# Shaping a minibinder against anaerobic ribonucleoside-triphosphate reductase-activating protein

A phenylalanine on a loop marks this site on the target, anaerobic ribonucleoside-triphosphate reductase-activating protein. Both helices of the 66-residue starting binder touch it, while the binder's N-terminal loop reaches across the neighboring surface.

Target sequence: MNYAEIKKFDIANAPKVCCTIFFSGCTHNCKGCFNKEVQNFNYGKEFSNEVMNYFISKASHKQIKNICILGGEPFQQEIDIMINFLERLKIEVKKPIWVWTGYLYEELLKDRNKNRLLKYIDVLIDGRFELDKKDLNLRFRGSSNQRIIDVQKSLKQNKIIEFLY

Starting binder: FSYIPLNYDQYKELLKLFEKELKGFKKELKDNPDDVSDDEKEQLKEFKESVKEFKKEFKEWKKKNL

Co-folded model of the target and the binder:
């Protein structure tokens, strides 16, 4: 699996200064996608153990308040590698993990493999970008159909709980 | 580039916040000089570079959208 970019200090995606990674590859094919180049799974560089260690080191810096995982589609990456990465972030970095997906939360719950990532995620922005619902005044998302979900509360209560920011 | 599109006012506000956070980091290091490691010096360099990249991103955005 490949990554397109690592932003060591990023202000654009979450409420605070983030360490951000953009994974490569997405099959959602959303009309008007902001990151068309990143849809290609061969785009960018290999997400090796060395790159994972590098990201963890940068995310551990005291100026970093959040971890942001975007890209193409994080839930279309190699699941066992993603589990290892998210688990290491939870254990070694211990900062809120924000993930963006074109899937719906309900779809992820039903998928035997993708469901396994949810326990490591604090905030999920779910739903495909929909060009006819584009709204540049929205925070953290591109279109009004997308939701901001408190994953751990939603799992515990067995219903969707909105993240309050 | 950003996964989430920004408007003009968001770029302005976020740049101000980014610069404010950088100033806070510089002040912390200046006020605690005995505690500044080589890693923290590298972090400061990387933070400065990230702010410059965001400014460049905003400049390119203005060319396309204004």
């Amino acid at each position: 699996m490949n990554y397109a970019e690592i932003k060591k200090f990023d202000i654009a995606n979450a409420p605070k200064v983030c360490c951000t990674i953009f994974f490569s590859g997405c099959t959602h094919n959303c009309k008007g996608c902001f990151n068309k180049e990143v849809q290609n799974f061969n785009y960018g560089k290999e997400f090796s153990n060395e790159v994972m260690n590098y990201f963890i080191s940068k995310a551990s810096h005291k100026q970093i308040k959040n971890i942001c995982i975007l890209g193409g589609e994080p839930f279309q990456q190699e699941i066992d590698i993603m589990i290892n990465f998210l688990e290491r972030l939870k254990i070694e970095v211990k900062k809120p993990i924000w993930v963006w997906t074109g899937y719906l939360y309900e779809e992820l719950l039903k998928d035997r493999n993708k469901n396994r990532l949810l326990k490591y995620i604090d905030v999920l922005i779910d739903g495909r970008f929909e060009l006819d619902k584009k709204d540049l005044n929205l925070r953290f998302r591109g279109s009004s159909n997308q939701r901001i979900i408190d994953v751990q509360k939603s799992l515990k209560q067995n219903k969707i709980i909105e993240f309050l920011y | 580039f950003s996964y989430i599109p920004l408007n003009y006012d968001q770029y302005k506000e976020l740049l101000k916040l980014f610069e404010k956070e950088l100033k806070g980091f510089k002040k912390e290091l200046k006020d605690n000089p005995d505690d500044v490691s080589d890693d923290e010096k590298e972090q400061l360099k990387e933070f400065k570079e990230s702010v410059k990249e965001f400014k460049k991103e905003f400049k390119e955005w203005k060319k396309k959208n204004l």

Every structure and outcome here reflects how a prediction model sees the interface, and none comes from an experiment. Each trial alters the best design so far, and its changes carry forward only where stated.

## Trial 1

Binder F18, in helix 1, rests on target F9 and I11, and binder F54, in helix 2, also meets I11. What do F18N and F54L do together?

Prediction: Computed binding goes down sharply, and the binder can no longer be placed reliably. Losing two aromatic rings probably strips hydrophobic cover from this target loop, though their effects cannot be separated.

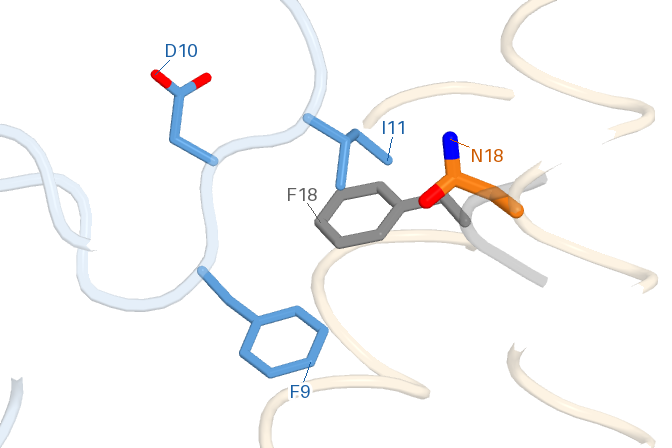
F18N beside target F9, D10 and I11, with the old side chain gray, the new one orange and target residues blue. These views use one predicted model apiece and draw its polar contacts as dashes; the text follows the consensus of the predictions, so the two can differ.

## Trial 2

Y3, in the binder's loop, lies against target F22. How does Y3L fare?

Prediction: It comes out about level. Leucine touches target L70 and W100, and its backbone hydrogen-bonds to N13. Neighboring binder residues I4 and P5 lose contacts, which may offset those gains.

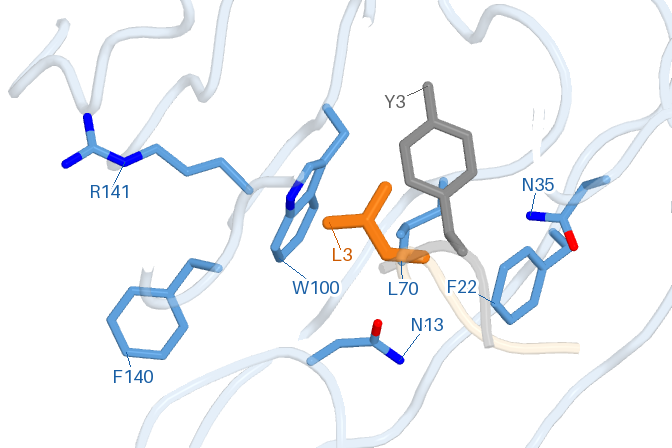
Y3L among target N13, F22, L70 and W100.

## Trial 3

Binder F1 touches target F22 and V38, with a backbone hydrogen bond to K7. Does F1H matter?

Prediction: Computed binding hardly moves. Histidine stays against target F22 and hydrogen-bonds to N35, suggesting that the chain end has several comparable ways to settle.

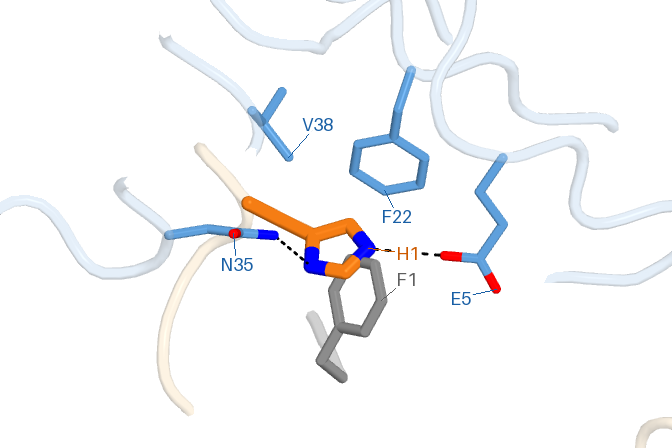
F1H near target F22, N35 and V38, with the old binder overlaid on the new pose.

## Trial 4

L14, in binder helix 1, sits against target I11. What follows from L14W?

Prediction: The design falls far behind. Tryptophan still reaches I11, but binder P5 loses target G142. The bulky ring may fit only by displacing other parts of the interface.

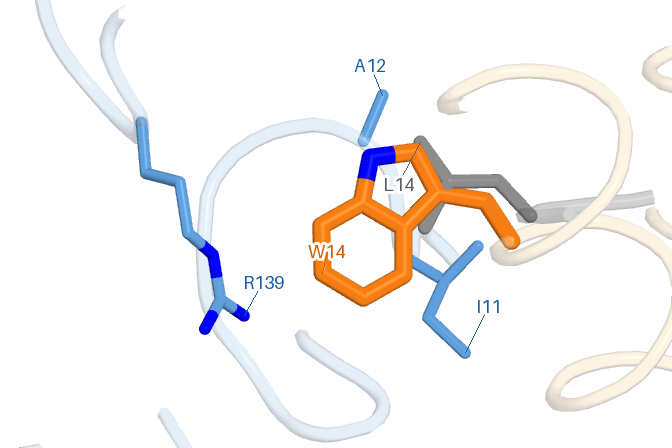
L14W beside target I11, A12 and R139.

## Trial 5

E46, in binder helix 2, touches target K8 and F9 and forms salt bridges with K8 and K58. What does shortening it through E46D do?

Prediction: Predicted affinity increases, and E46D is kept. Aspartate has the same partners, so the contacts do not explain the gain. A shorter, less flexible acid may cost less to hold between the lysines.

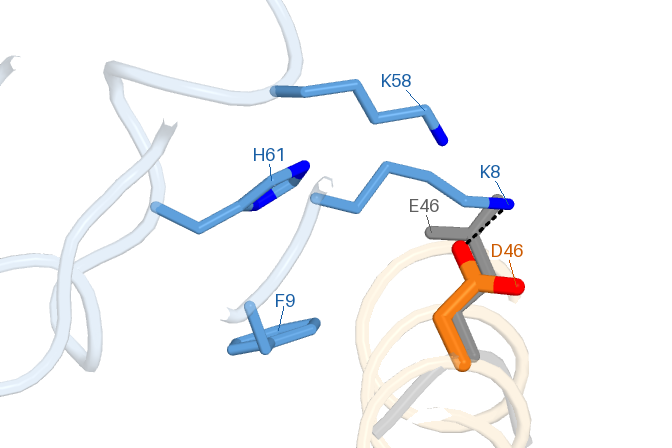
E46D with target K8, F9 and K58.

## Trial 6

Binder Q10, in helix 1, hydrogen-bonds to the target backbone at L136 and L138. Binder E57, in helix 2, grazes target K7. How do Q10M and E57I compare?

Prediction: The calculation has no clear preference. Binder M10 leans on target N137, I57 finds no lasting partner, and binder S50 gains a hydrogen bond to the backbone of target F9. New contacts may balance the lost bonds.

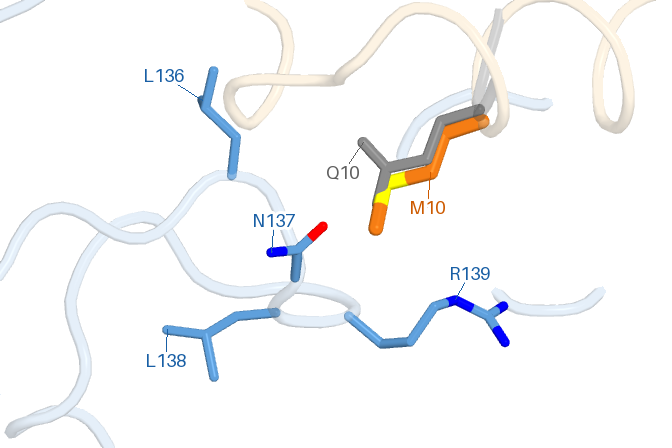
Q10M alongside target L136, N137 and L138.

## Trial 7

With D46 in place, binder L14 still contacts target I11. What does L14W do in this setting?

Prediction: It is again strongly disfavored. Tryptophan touches target I11 while binder F54 loses it, consistent with crowding around that isoleucine.

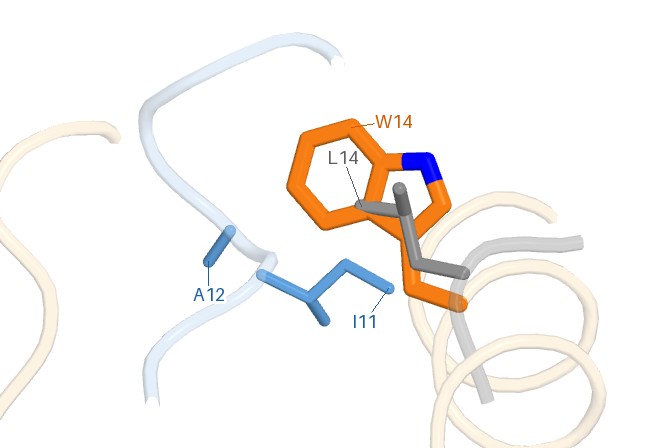
L14W next to target I11 and A12.

## Trial 8

In binder helix 2, E42 forms a salt bridge with target K58, and F47 spans target F9, V17 and Q63. What happens with E42N and F47I?

Prediction: The pair is expected to hurt badly. Asparagine loses the bridge, isoleucine reaches only F9, and binder L17 and F54 leave target I11. Both the missing charge and the shorter reach could contribute.

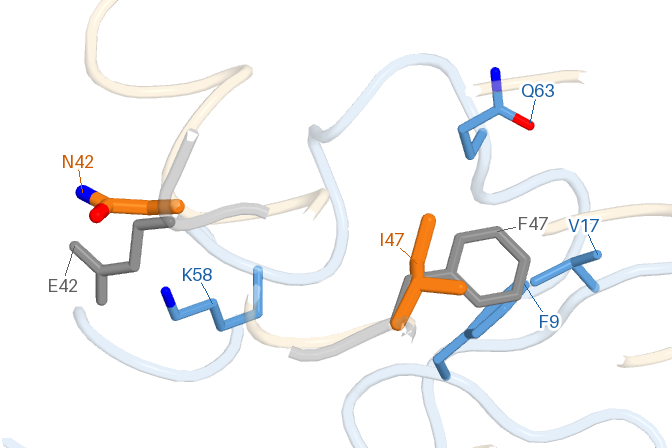
F47I and E42N with target F9, V17, K58 and Q63.

## Trial 9

I4, in the binder's loop, nestles among target N13, W100, F140 and R141. How does I4E fare there?

Prediction: Computed binding goes down. Glutamate retains target F140 and R141 and hydrogen-bonds to the latter's backbone, but loses N13 and W100. This partly aromatic patch seems to prefer a nonpolar side chain, despite its arginine.

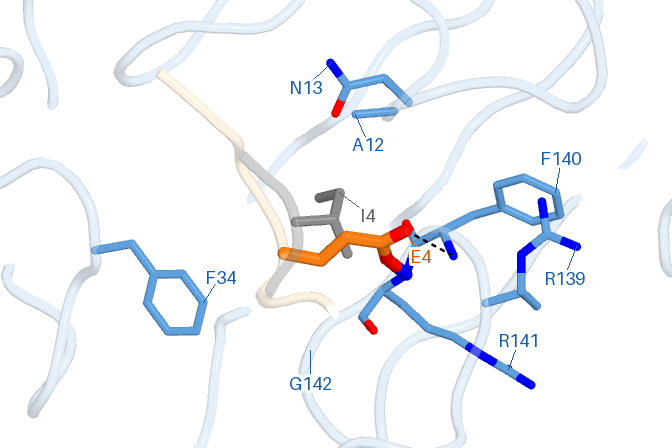
I4E near target N13, F140 and R141.

## Trial 10

Binder F54 leans on target I11. What comes of enlarging the ring with F54W?

Prediction: Predicted affinity decreases steeply. Tryptophan meets target A12 instead, and binder N7 and Q10 lose hydrogen bonds to the target's L136–L138 loop. The extra bulk plausibly shifts the binder.

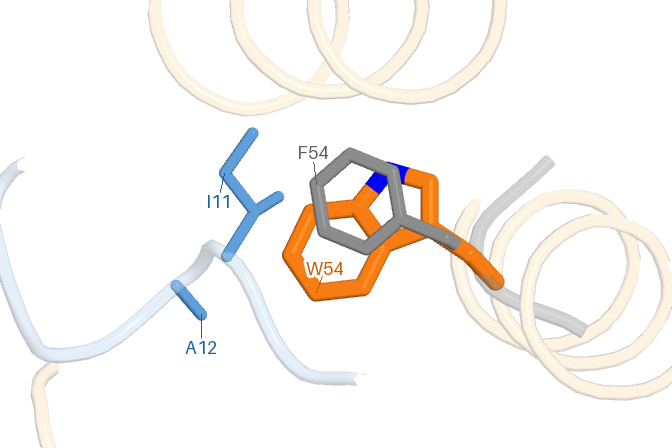
F54W beside target I11 and A12.

## Trial 11

Binder S2, in the loop, brushes target N13 and N35, while binder D39, in helix 2, just reaches target H61. What do S2H and D39Y bring?

Prediction: The pair comes out ahead, and both carry forward. Histidine only skims target F34 and N35. Tyrosine lies against target H61 and hydrogen-bonds to the S57 backbone. Binder E40 gains a hydrogen bond to H61, as binder Q43 switches its own to target K58. This points toward position 39, although neither change is tested alone.

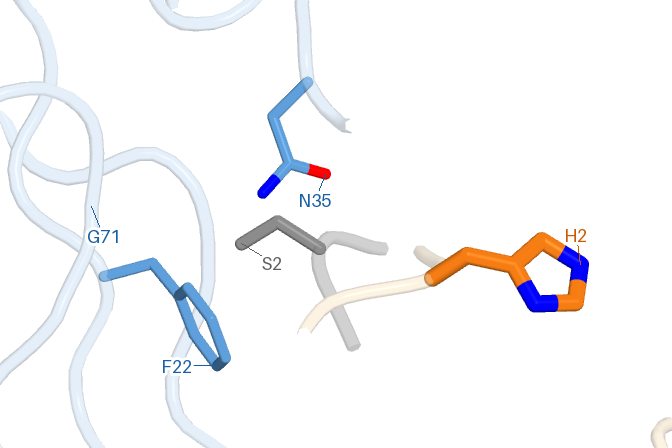
S2H near target F22, N35 and G71.

## Trial 12

Binder F25, in helix 1, covers target H61 and Q63, and binder F47 contacts target F9, V17 and Q63. Where do F25N and F47L leave the design?

Prediction: It lands far behind the best design so far. Asparagine scarcely reaches the old partners, leucine keeps only F9, and nearby hydrogen bonds disappear. The broad rings may support the polar contacts around them.

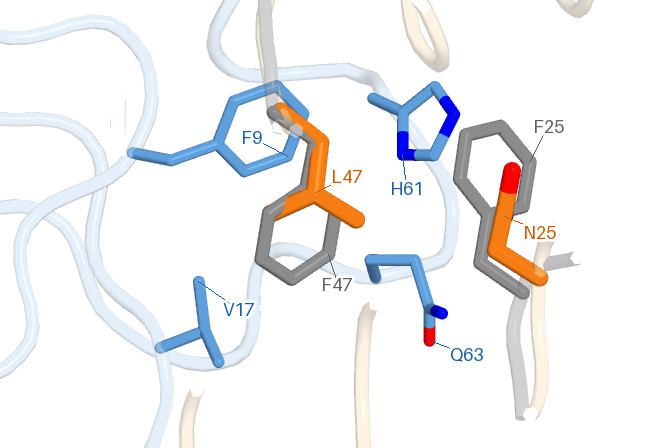
F47L and F25N with target F9, V17, H61 and Q63.

## Trial 13

Binder Y39 engages target S57 and H61. One turn along, Q43 touches target F9 and H61 and hydrogen-bonds to K58. What is the effect of Y39D with Q43M?

Prediction: The calculation disfavors the pair. Aspartate merely grazes K58, while methionine keeps glutamine's neighbors without the hydrogen bond. Binder D46 loses its salt bridge to K58, perhaps because another acid disturbs the local charge pairing.

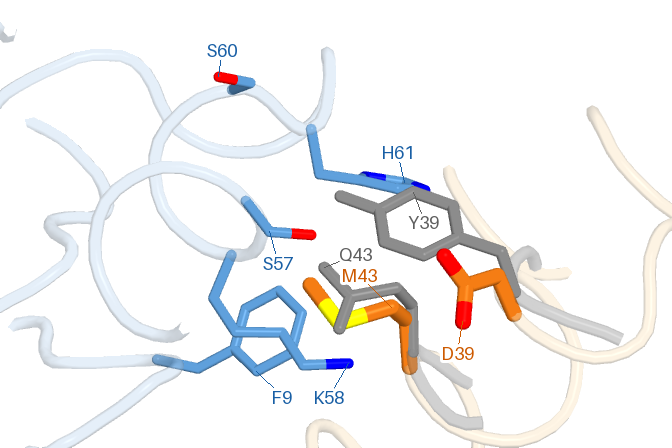
Q43M and Y39D among target F9, S57, K58 and H61.

## Trial 14

Binder F25 rests on target H61 and Q63. What does F25M do by itself?

Prediction: Computed binding drops a long way. Methionine holds only Q63, binder N7 loses its hydrogen bonds, and binder L17 leaves target I11. Hydrophobicity alone seems insufficient here, and the flat ring's shape probably matters.

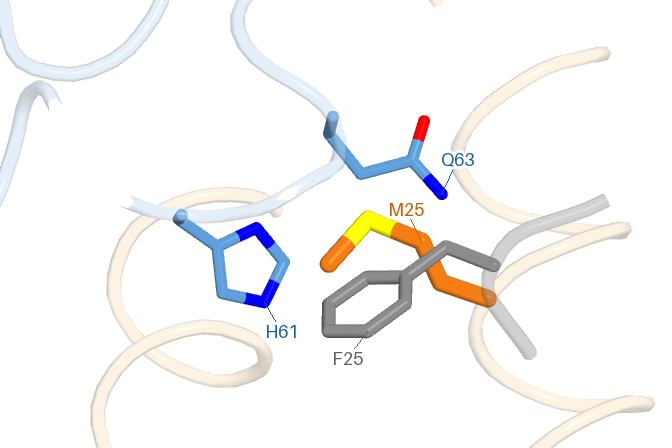
F25M against target H61 and Q63.

## Trial 15

Binder Y39 contacts target S57 and H61, and binder Q43 contacts target F9, K58 and H61. How does Y39T with Q43M turn out?

Prediction: Predicted affinity is essentially unchanged. Threonine makes no stable contact, and methionine touches F9 and H61. Since trial 13 shares Q43M, its setback likely owes more to adding aspartate than to losing tyrosine.

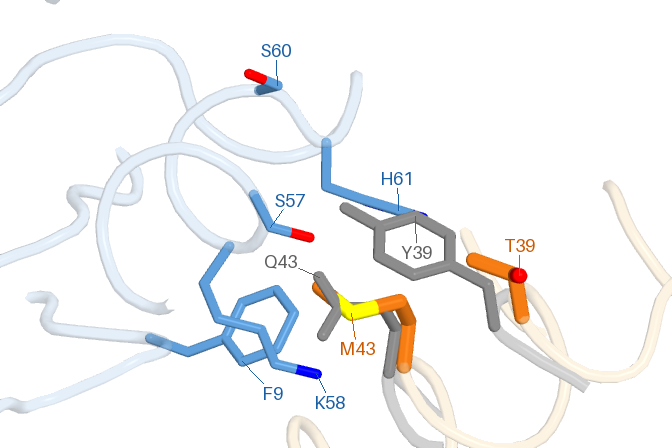
Q43M and Y39T among target F9, S57, K58 and H61.

## Trial 16

Binder L14 meets target I11, and binder S50, in helix 2, meets target F9. What results from L14P and S50E?

Prediction: They are heavily disfavored. Both new residues keep those partners, but binder F47 loses target V17. Proline may distort helix 1, and glutamate may sit poorly against an aromatic ring. Either could be responsible.

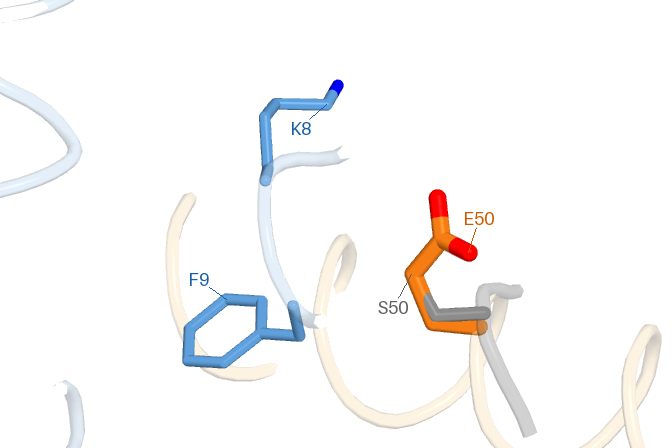
S50E beside target K8 and F9.

## Trial 17

Binder Q43 and S50 both touch target F9, with Q43 also reaching K58 and H61. What about trimming them through Q43T and S50G?

Prediction: The pair is expected to make little difference. Threonine retains F9 and H61, glycine only brushes F9, and binder F18 gains target D10. Both positions appear to tolerate small residues.

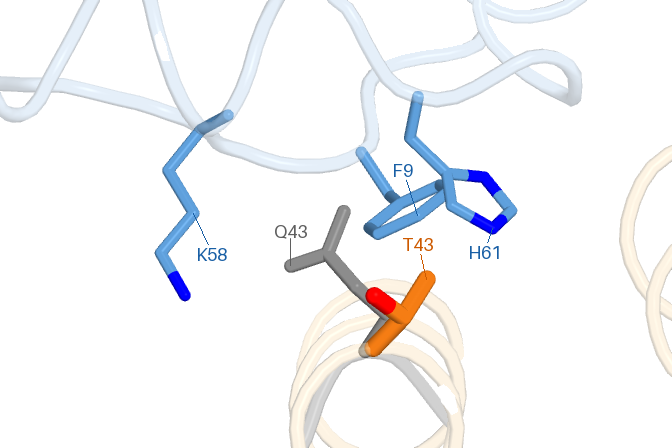
Q43T with target F9, K58 and H61.

## Trial 18

Binder I4 contacts target N13, W100, F140 and R141, and binder Q43 contacts target F9, K58 and H61. How do I4V and Q43A fare?

Prediction: Computed binding goes up, and both changes stay. Valine keeps all but N13, while alanine touches only H61. Binder Y39 gains a hydrogen bond to that histidine's backbone, and binder E40 now lies against it. Smaller side chains may allow a closer fit, though neither change can be credited alone.

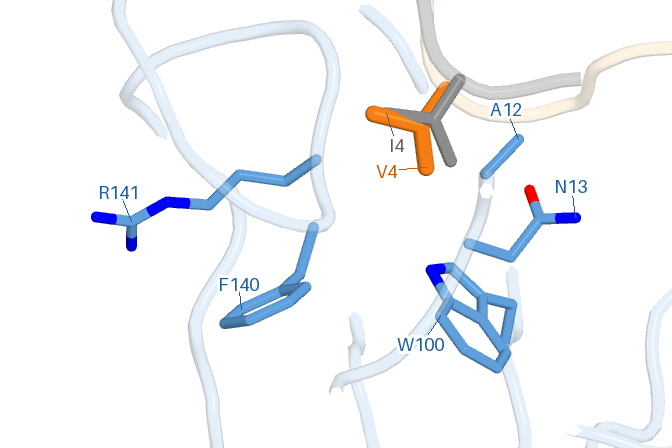
I4V among target N13, W100, F140 and R141.

## What the predictions favor

The best design overall carries S2H, I4V, D39Y, Q43A and E46D. It comes out far ahead of the start in the prediction, with a confidently modelled interface.

Final binder: FHYVPLNYDQYKELLKLFEKELKGFKKELKDNPDDVSDYEKEALKDFKESVKEFKKEFKEWKKKNL

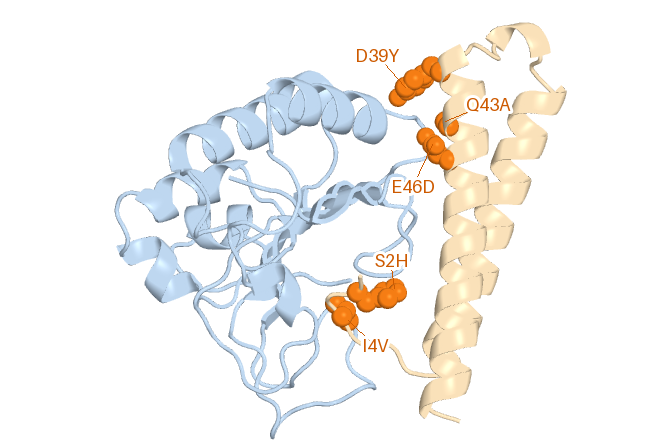
The final complex, with the target pale blue, the binder pale orange and side chains that differ from the start as orange spheres.

The predictions favor a closely fitted hydrophobic face. Binder L14, L17, F18 and F54 surround target I11, while binder F25 and F47 together cover target F9, V17, H61 and Q63. Every trial replacing one of these phenylalanines falls far behind, although only F25 and F54 are changed alone.

Around that face, the favored binder has a branched nonpolar residue at position 4 against target W100 and F140, hydrogen bonds from N7 to target L136 and N137, and aspartate at 46 between target K8 and K58. An uncharged residue appears preferable at binder position 39, a small one suffices at 43, and positions 1 and 3 allow some variation.

The calculations argue against tryptophan at binder positions 14 and 54, methionine at 25 and glutamate at 4. Paired changes also suggest avoiding proline at 14, asparagine at 18 and smaller aliphatic residues at 47.